The target is a DUF59 domain-containing protein from a Candidatus Woesearchaeota archaeon: MISKKELIEIFEDVIDPEINIDIWTMGLIYDYKIEKDRVWIKMTFTTPTCPFGPELIEEIKSKVLNKGLEFCDIDITFEPPWKPSEDLKEMLGIVD

The starting binder is an antibody Fv: VH: EVQLQQSGTVLARPGASVKMSCEASGYDSTYQWIHWVKQRPGQGLEWIGAIDMKYGGTSYIQKFKGKAKLTAVTSTTSVYMELSSLTNEDSAVYYCTLFLFKHMEGYWGQGTLVTVSA VL: EIVLTQSPVTLSVTPGDSVSLSCRASRDVYIYLHWFQQTSHESPRLLIKYISQSSSGIPSRFSGSGSGTDFTLSINSVETEDFGMYFCQQLINLPYTFGGGTKLEIK

Folding the sequences together gives this model.
Amino acid sequence: MISKKELIEIFEDVIDPEINIDIWTMGLIYDYKIEKDRVWIKMTFTTPTCPFGPELIEEIKSKVLNKGLEFCDIDITFEPPWKPSEDLKEMLGIVD
Amino acid sequence: EVQLQQSGTVLARPGASVKMSCEASGYDSTYQWIHWVKQRPGQGLEWIGAIDMKYGGTSYIQKFKGKAKLTAVTSTTSVYMELSSLTNEDSAVYYCTLFLFKHMEGYWGQGTLVTVSA
Amino acid sequence: EIVLTQSPVTLSVTPGDSVSLSCRASRDVYIYLHWFQQTSHESPRLLIKYISQSSSGIPSRFSGSGSGTDFTLSINSVETEDFGMYFCQQLINLPYTFGGGTKLEIK
Repeated sequence: MISKKELIEIFEDVIDPEINIDIWTMGLIYDYKIEKDRVWIKMTFTTPTCPFGPELIEEIKSKVLNKGLEFCDIDITFEPPWKPSEDLKEMLGIVD
Repeated sequence: EVQLQQSGTVLARPGASVKMSCEASGYDSTYQWIHWVKQRPGQGLEWIGAIDMKYGGTSYIQKFKGKAKLTAVTSTTSVYMELSSLTNEDSAVYYCTLFLFKHMEGYWGQGTLVTVSA
Repeated sequence: EIVLTQSPVTLSVTPGDSVSLSCRASRDVYIYLHWFQQTSHESPRLLIKYISQSSSGIPSRFSGSGSGTDFTLSINSVETEDFGMYFCQQLINLPYTFGGGTKLEIK
């Protein structure tokens, strides 16, 4: 069984290649559930047509399954649409 | 150029075990899973499981847990599938495949024929 | 596990006909739906990736469409080399299941 801390560390190790910031800090992970032999992840991308989406999902699955879990279930959603947090906007130098 | 080279035809008796190989070359990617697929004569494709070539993590469909065992040798680009307790139902062609997500391209080995006969 | 249901099971056509093959998923597979062709006794080959993108070297007569749970492979003006088996596969969640296949055969 993976711990909450271990799962978050995996998310912090997965870098969005467009922005060069990890998917946890970016707020791309909307929800997750940890069970004995599996993890469920509800996540999004910065746009519905993100060209790096398949590669990011494969990286997440690889890292989770290599912790000894049998399943890593991913649900992709764009409801709500992703928006950067105020902290992320400061990190990126974005001014509304 | 990506190549998946599989080991040759195997003839086995019921109850035995067989081990087949898949050697992958010609690609450069960090997170590569080799997938294994079964096809009985005249039938469809059945996903068995997959193994991470670098870290050795595995995933199996429930039907093949305990039947198939996937291993990788980190010093080479080879992965192996062992099938145990063979029956006539295990007579099939077994493919290894890989999908390079970076290039969005899929590749298949030539297949390994396993024949189980009394 | 995600079930992919392909129809029809067999499709008999004359070269020059245009056809559509269906794949229906038991849940949303987003863009992670691919089509494979298997002609003769050879290994399957990737035909269409991510619903609608042609794999390298695939003739333009092959196209894919669909979204959510309903997907279609279209062949415009079937040629004699196109007869064989067609499979869909999802790669959103393990296990990465295949559909049962559609056999395209000469009438």

The site spans helical target residues from F52 to N66, the loop around F45 and P51, and a strand and loop including I74, I76 and F78. Binder residues carry H: (heavy) or L: (light), numbered sequentially along each chain; target residues have no prefix. All structures and outcomes here are computed, not measured. Each design is compared with the reference, the best so far.

In the starting design, L:Y32 rests on P54 and L:N93 hydrogen-bonds to the I74 backbone. What does L:Y32W/L:N93Y do?

Prediction: It ranks far worse, with no reliable pose. Both replacements are larger and may not fit, and tyrosine probably cannot reproduce the asparagine's bond.

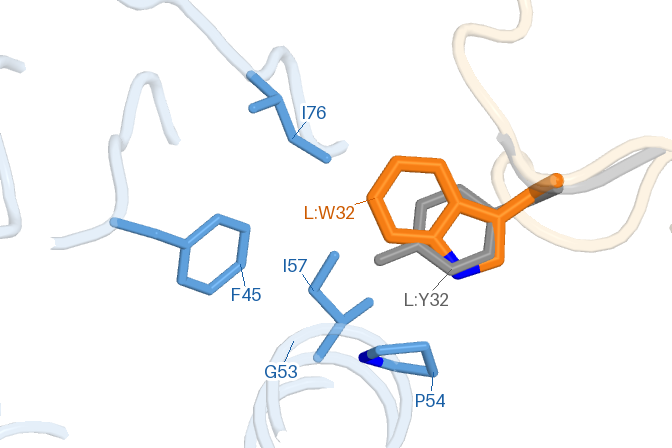
L:Y32W, overlaid on the earlier pose near F45, P54 and I76, with the old side chain gray, the new orange and the target blue. Only one of the repeated predictions is pictured each time, with dashes for its possible hydrogen bonds; some don't hold up in repeat predictions, and the text doesn't count them.

L:Y30 grazes I76, while L:L94 has no consistent contact. How does L:Y30D/L:L94N fare?

Prediction: Affinity is computed to fall sharply, and placement becomes uncertain. A carboxylate may be a poor neighbor for nonpolar I76, though either change could be responsible.

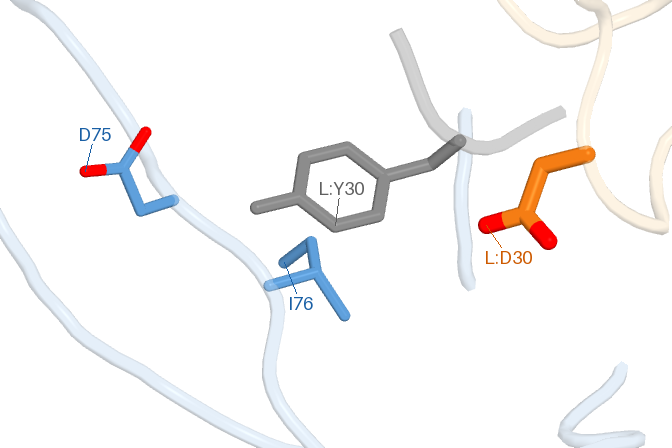
L:Y30D beside D75 and I76.

H:D52 hydrogen-bonds to S62, and L:N93 to the I74 backbone. What follows from H:D52Q/L:N93F?

Prediction: The pair is computed to be highly unfavorable, leaving no dependable binding mode. Glutamine may overreach S62, and phenylalanine has no side-chain hydrogen-bonding group.

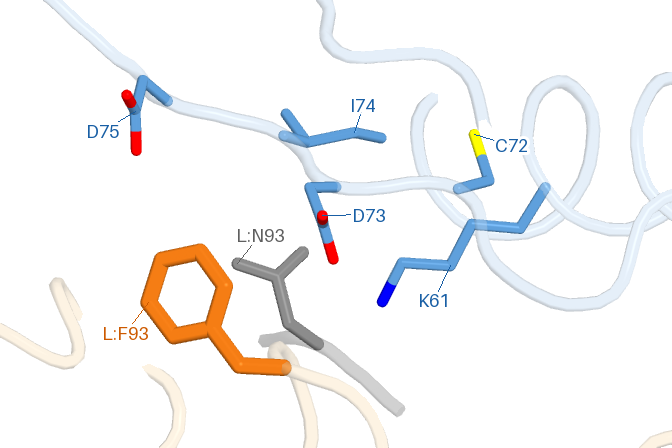
L:N93F, overlaid on the earlier pose near K61 and I74.

H:W33 lies against E58 and S62 and hydrogen-bonds to the latter; L:Y50 makes no regular contact. What about H:W33Y/L:Y50D?

Prediction: This design ranks much worse and has no trustworthy pose. Tyrosine may cover the helix less well than tryptophan, but the added charge could also matter.

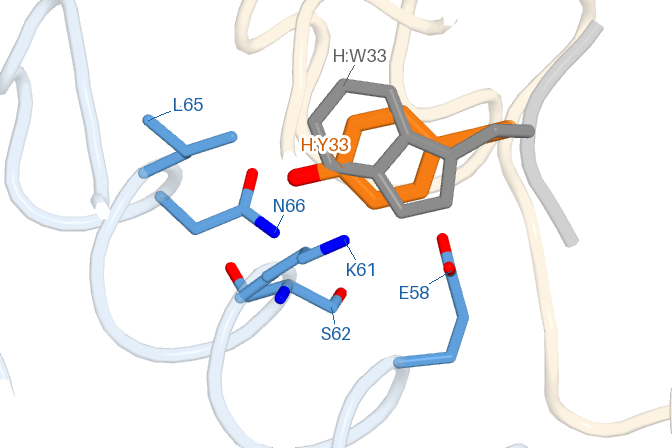
H:W33Y, overlaid on the earlier pose near E58, K61 and S62.

L:Y30 only brushes I76, and L:L94 lacks a steady partner. How does L:Y30F/L:L94M compare?

Prediction: Predicted affinity rises greatly, and this becomes the reference. L:F30 packs against I76 and F78, L:M94 reaches E58, and H:W33 adds K61. Removing the hydroxyl plausibly suits the hydrophobic patch, although methionine may share the credit.

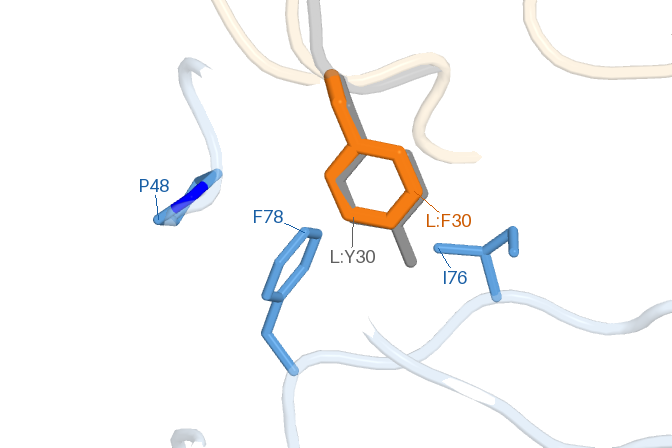
L:Y30F near P48, I76 and F78, with the old binder overlaid on the new pose.

H:Y31 lies on E59 and K63, and H:Y55 on S62 and N66. What is the effect of H:Y31D/H:Y55D?

Prediction: It is predicted to diminish binding severely, and no clear pose emerges. Short aspartates probably cannot replace the rings' broad contact with the helix.

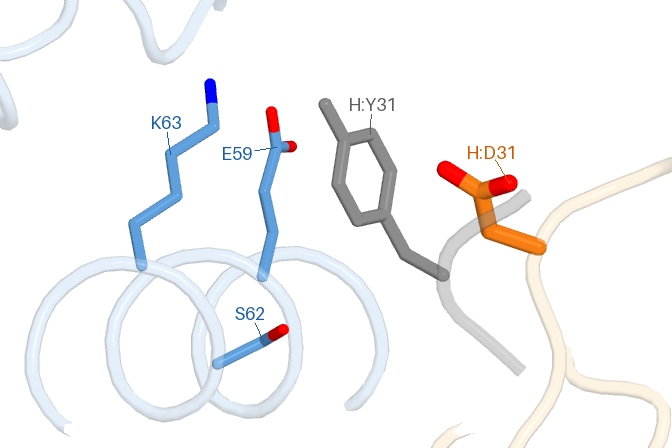
H:Y31D beside E59, S62 and K63.

H:Y55 covers S62 and N66, H:G57 has no stable contact, and L:Y96 hydrogen-bonds to E58. Where does H:Y55D/H:G57T/L:Y96R rank?

Prediction: It ranks far worse. H:D55 hydrogen-bonds to S62 and N66, H:T57 touches S62 and L65 and bonds to N66, and L:R96 forms a salt bridge with E58. However, H:Y31 loses K63, and H:W33 loses K61 and a bond to the E58 backbone. The new polar contacts apparently cannot repay the lost packing.

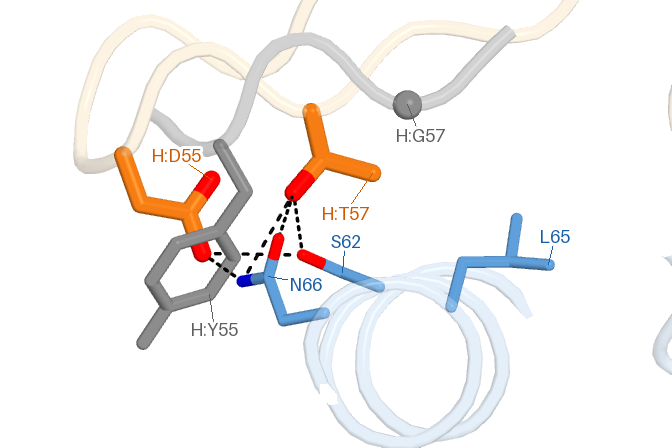
H:Y55D/H:G57T near S62, L65 and N66.

L:L91 skims P54, and L:Y96 hydrogen-bonds to E58. What happens with L:L91I/L:Y96R?

Prediction: The pair is computed to be favorable and is carried forward. L:I91 settles on P54, L:R96 pairs with the charge of E58, and H:M104 gains P51 and F52. These gains seem to outweigh the loss of L:F30 packing on I76 and of H:F101 and L:M94 on E58. Arginine is thus unlikely to be solely responsible for the previous result.

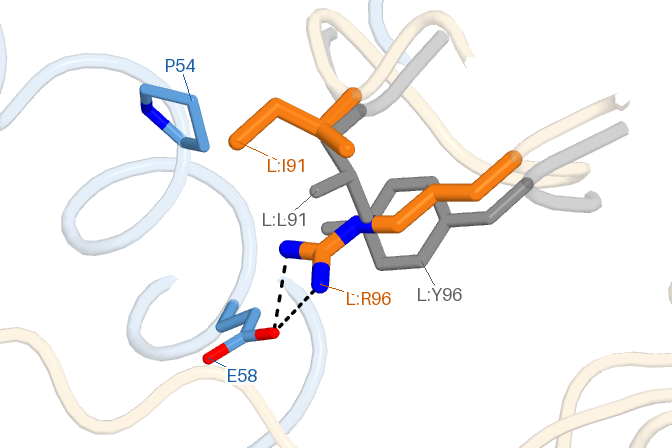
L:Y96R/L:L91I beside P54 and E58.

H:G57 sits at the edge of L65, and H:E105 has no lasting contact. What does H:G57T/H:E105Q bring?

Prediction: Predicted affinity is essentially unchanged, so the reference stays. H:T57 meets L65 and N66, but H:W33 loses L65, and other gains and losses may cancel. Threonine seems tolerated, pointing to H:Y55D as the likelier liability in the earlier triple change.

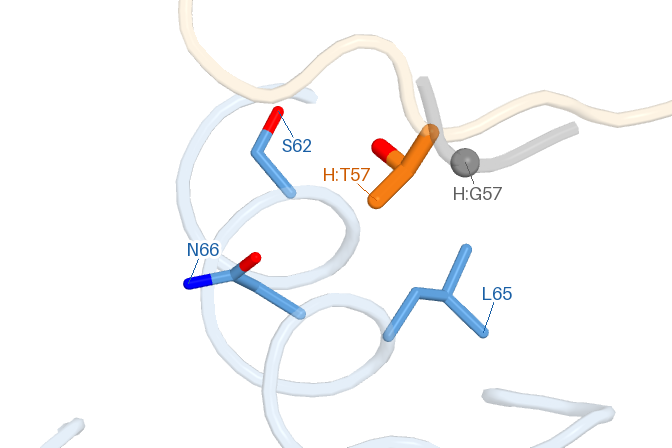
H:G57T near S62, L65 and N66.

Neither H:Q32 nor L:I51 steadily touches the target, while L:I92 rests on I76. How does H:Q32K/L:I51A/L:I92L perform?

Prediction: It ranks better and takes over as the reference. L:L92 shifts to F45, L:F30 regains I76, and H:F101 regains E58, while L:Y32 lets go of P51. Leucine's different branching may share out the hydrophobic surface better. H:K32 and L:A51 have no steady partners, so contacts cannot explain any part they play.

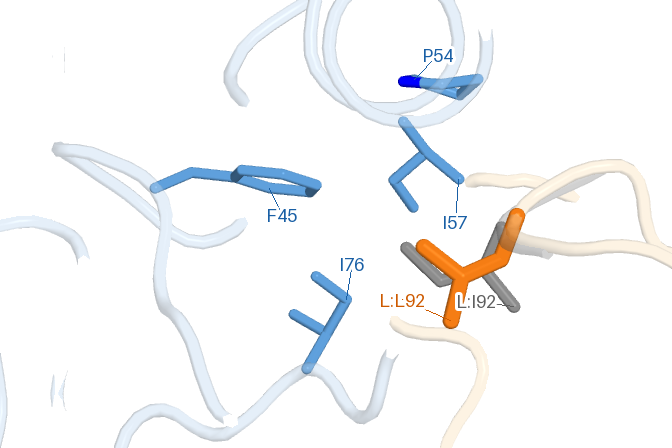
L:I92L among F45, P54, I57 and I76.

H:M104 touches P51; L:Y32 now packs against F45, C50 and P54 and hydrogen-bonds to the C50 backbone. What comes of H:M104N/L:Y32H?

Prediction: Computed affinity drops steeply. L:H32 keeps the bond and touches P51 and P54, but no longer packs on F45 or C50. H:N104 disengages, and L:I91 loses P54. Smaller, more polar side chains probably leave this nonpolar surface poorly covered.

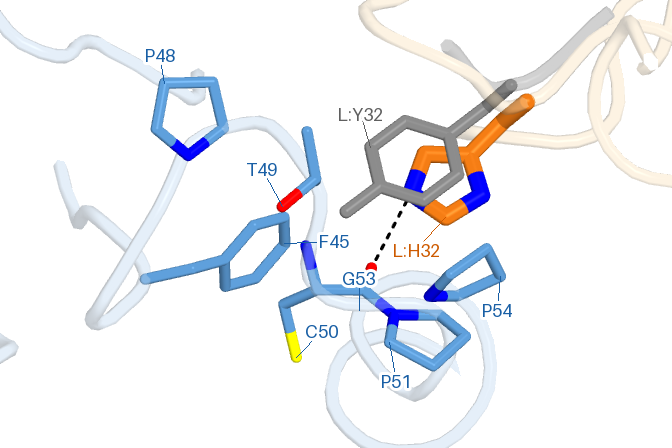
L:Y32H beside F45, C50, P51 and P54.

H:D52 touches and hydrogen-bonds to S62, and H:F101 spans P54, E55 and E58. What is expected of H:D52N/H:F101R?

Prediction: The changes are computed to be very unfavorable, with no convincing pose. Despite the nearby glutamates, arginine may be a poor substitute for a flat ring, and neutral asparagine may accept the S62 bond more weakly.

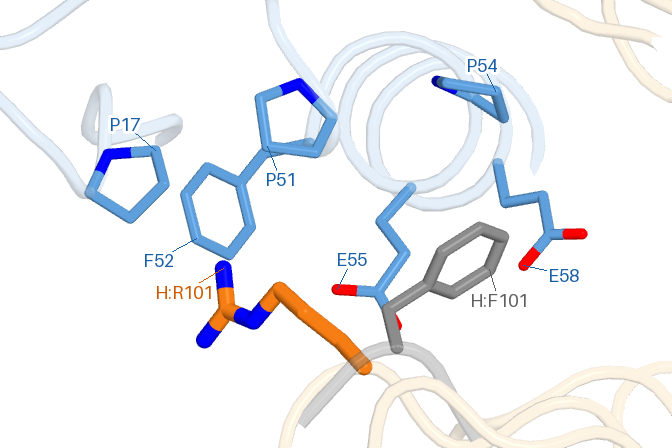
H:F101R near P54, E55 and E58.

H:T58 just reaches L65, while L:Y32 contacts F45, P54 and C50, including its backbone. How does H:T58Y/L:Y32M turn out?

Prediction: It ranks much worse. H:Y58 still only grazes L65, L:M32 retains just P54, and H:Y31 and H:W33 lose helix contacts. With tryptophan and histidine also appearing in poorer designs, L:32 seems to need tyrosine's combination of size and hydrogen bonding.

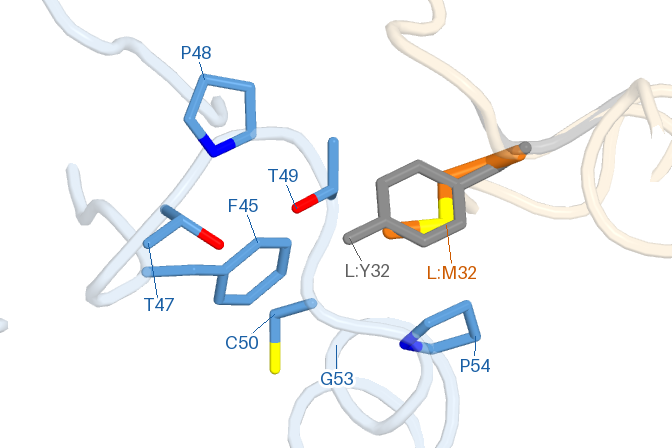
L:Y32M beside F45, C50 and P54.

L:Y50 now rests on P51 and bonds to its backbone; L:N93 touches I57 and bonds to the I74 backbone. What does L:Y50R/L:N93T change?

Prediction: It is predicted to diminish binding greatly. L:R50 still touches P51 and L:T93 brushes K61, but both backbone bonds vanish, and H:W33 and L:I91 lose contacts. Those bonds likely help fix the binder's orientation.

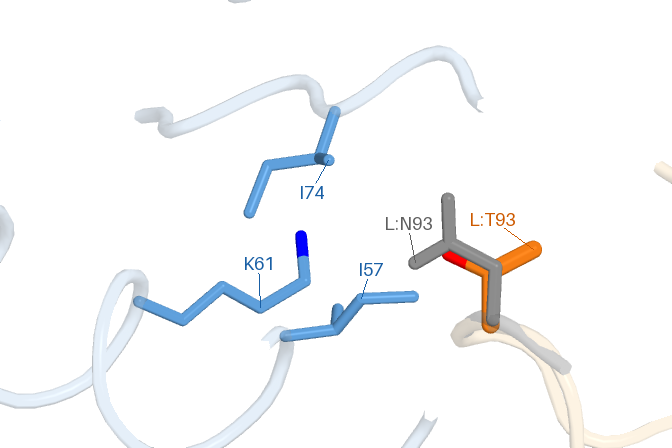
L:N93T near I57, K61 and I74.

H:G57 borders L65, H:F101 covers P54, E55 and E58, and L:F30 lies on I76 and F78. How does H:G57S/H:F101E/L:F30W compare?

Prediction: Predicted affinity falls, even though H:S57 packs on L65, L:W30 adds T77, and H:K32 and H:H35 engage E58. H:E101 touches F52 and bonds to the E55 backbone, but gives up P54 and E58 and brings its negative charge near that of E55. This repulsion and lost packing are plausible causes, though none of the changes is isolated.

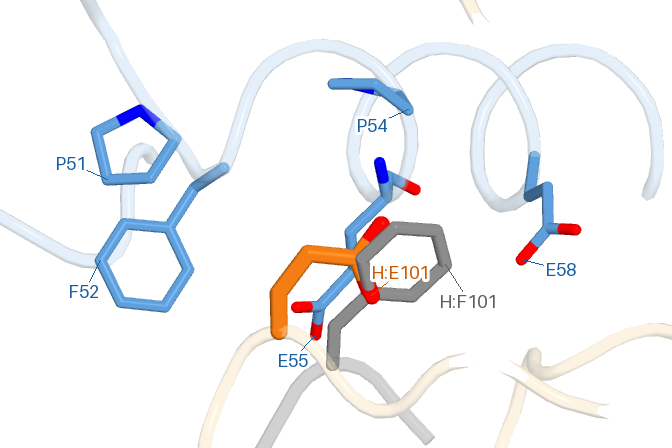
H:F101E near F52, P54, E55 and E58.

The best design overall carries H:Q32K/L:Y30F/L:I51A/L:L91I/L:I92L/L:L94M/L:Y96R. It ranks far better than the start, with a confidently modelled interface.

Its sequence is: VH: EVQLQQSGTVLARPGASVKMSCEASGYDSTYKWIHWVKQRPGQGLEWIGAIDMKYGGTSYIQKFKGKAKLTAVTSTTSVYMELSSLTNEDSAVYYCTLFLFKHMEGYWGQGTLVTVSA VL: EIVLTQSPVTLSVTPGDSVSLSCRASRDVFIYLHWFQQTSHESPRLLIKYASQSSSGIPSRFSGSGSGTDFTLSINSVETEDFGMYFCQQILNMPRTFGGGTKLEIK

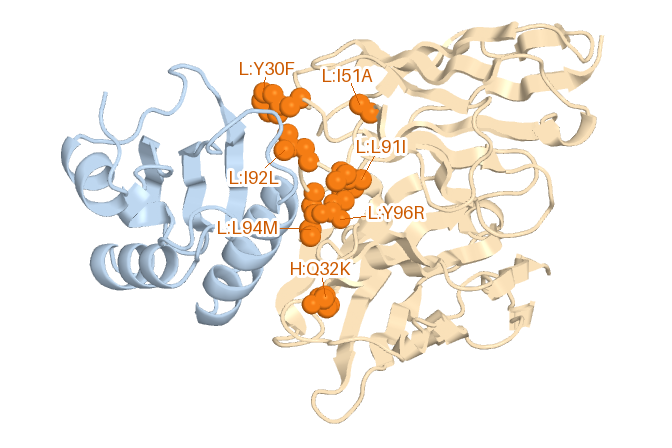
The final complex, with the target pale blue, the binder pale orange and side chains that differ from the start as orange spheres.

For this target, the predictions favor aromatic cover along the helix: H:F101 over P54, E55 and E58, H:W33 from E58 to L65, H:Y55 on S62 and N66, and H:Y31 on K63. The nonpolar surfaces suit phenylalanine at L:30 against I76 and F78, leucine at L:92 against F45, isoleucine at L:91 against P54, and methionine at H:104 against P51.

The favored polar contacts are specific. Tyrosines at L:32 and L:50 bond to the backbones of C50 and P51, asparagine at L:93 to that of I74, and aspartate at H:52 to S62, while arginine at L:96 pairs with E58.

The predictions argue against replacing interface rings with charged residues, especially an acid beside E55, and against resizing the side chains that bond to the target's backbone. Extra contacts alone do not ensure a better rank. Because every design combines changes, these preferences for individual positions remain inferences.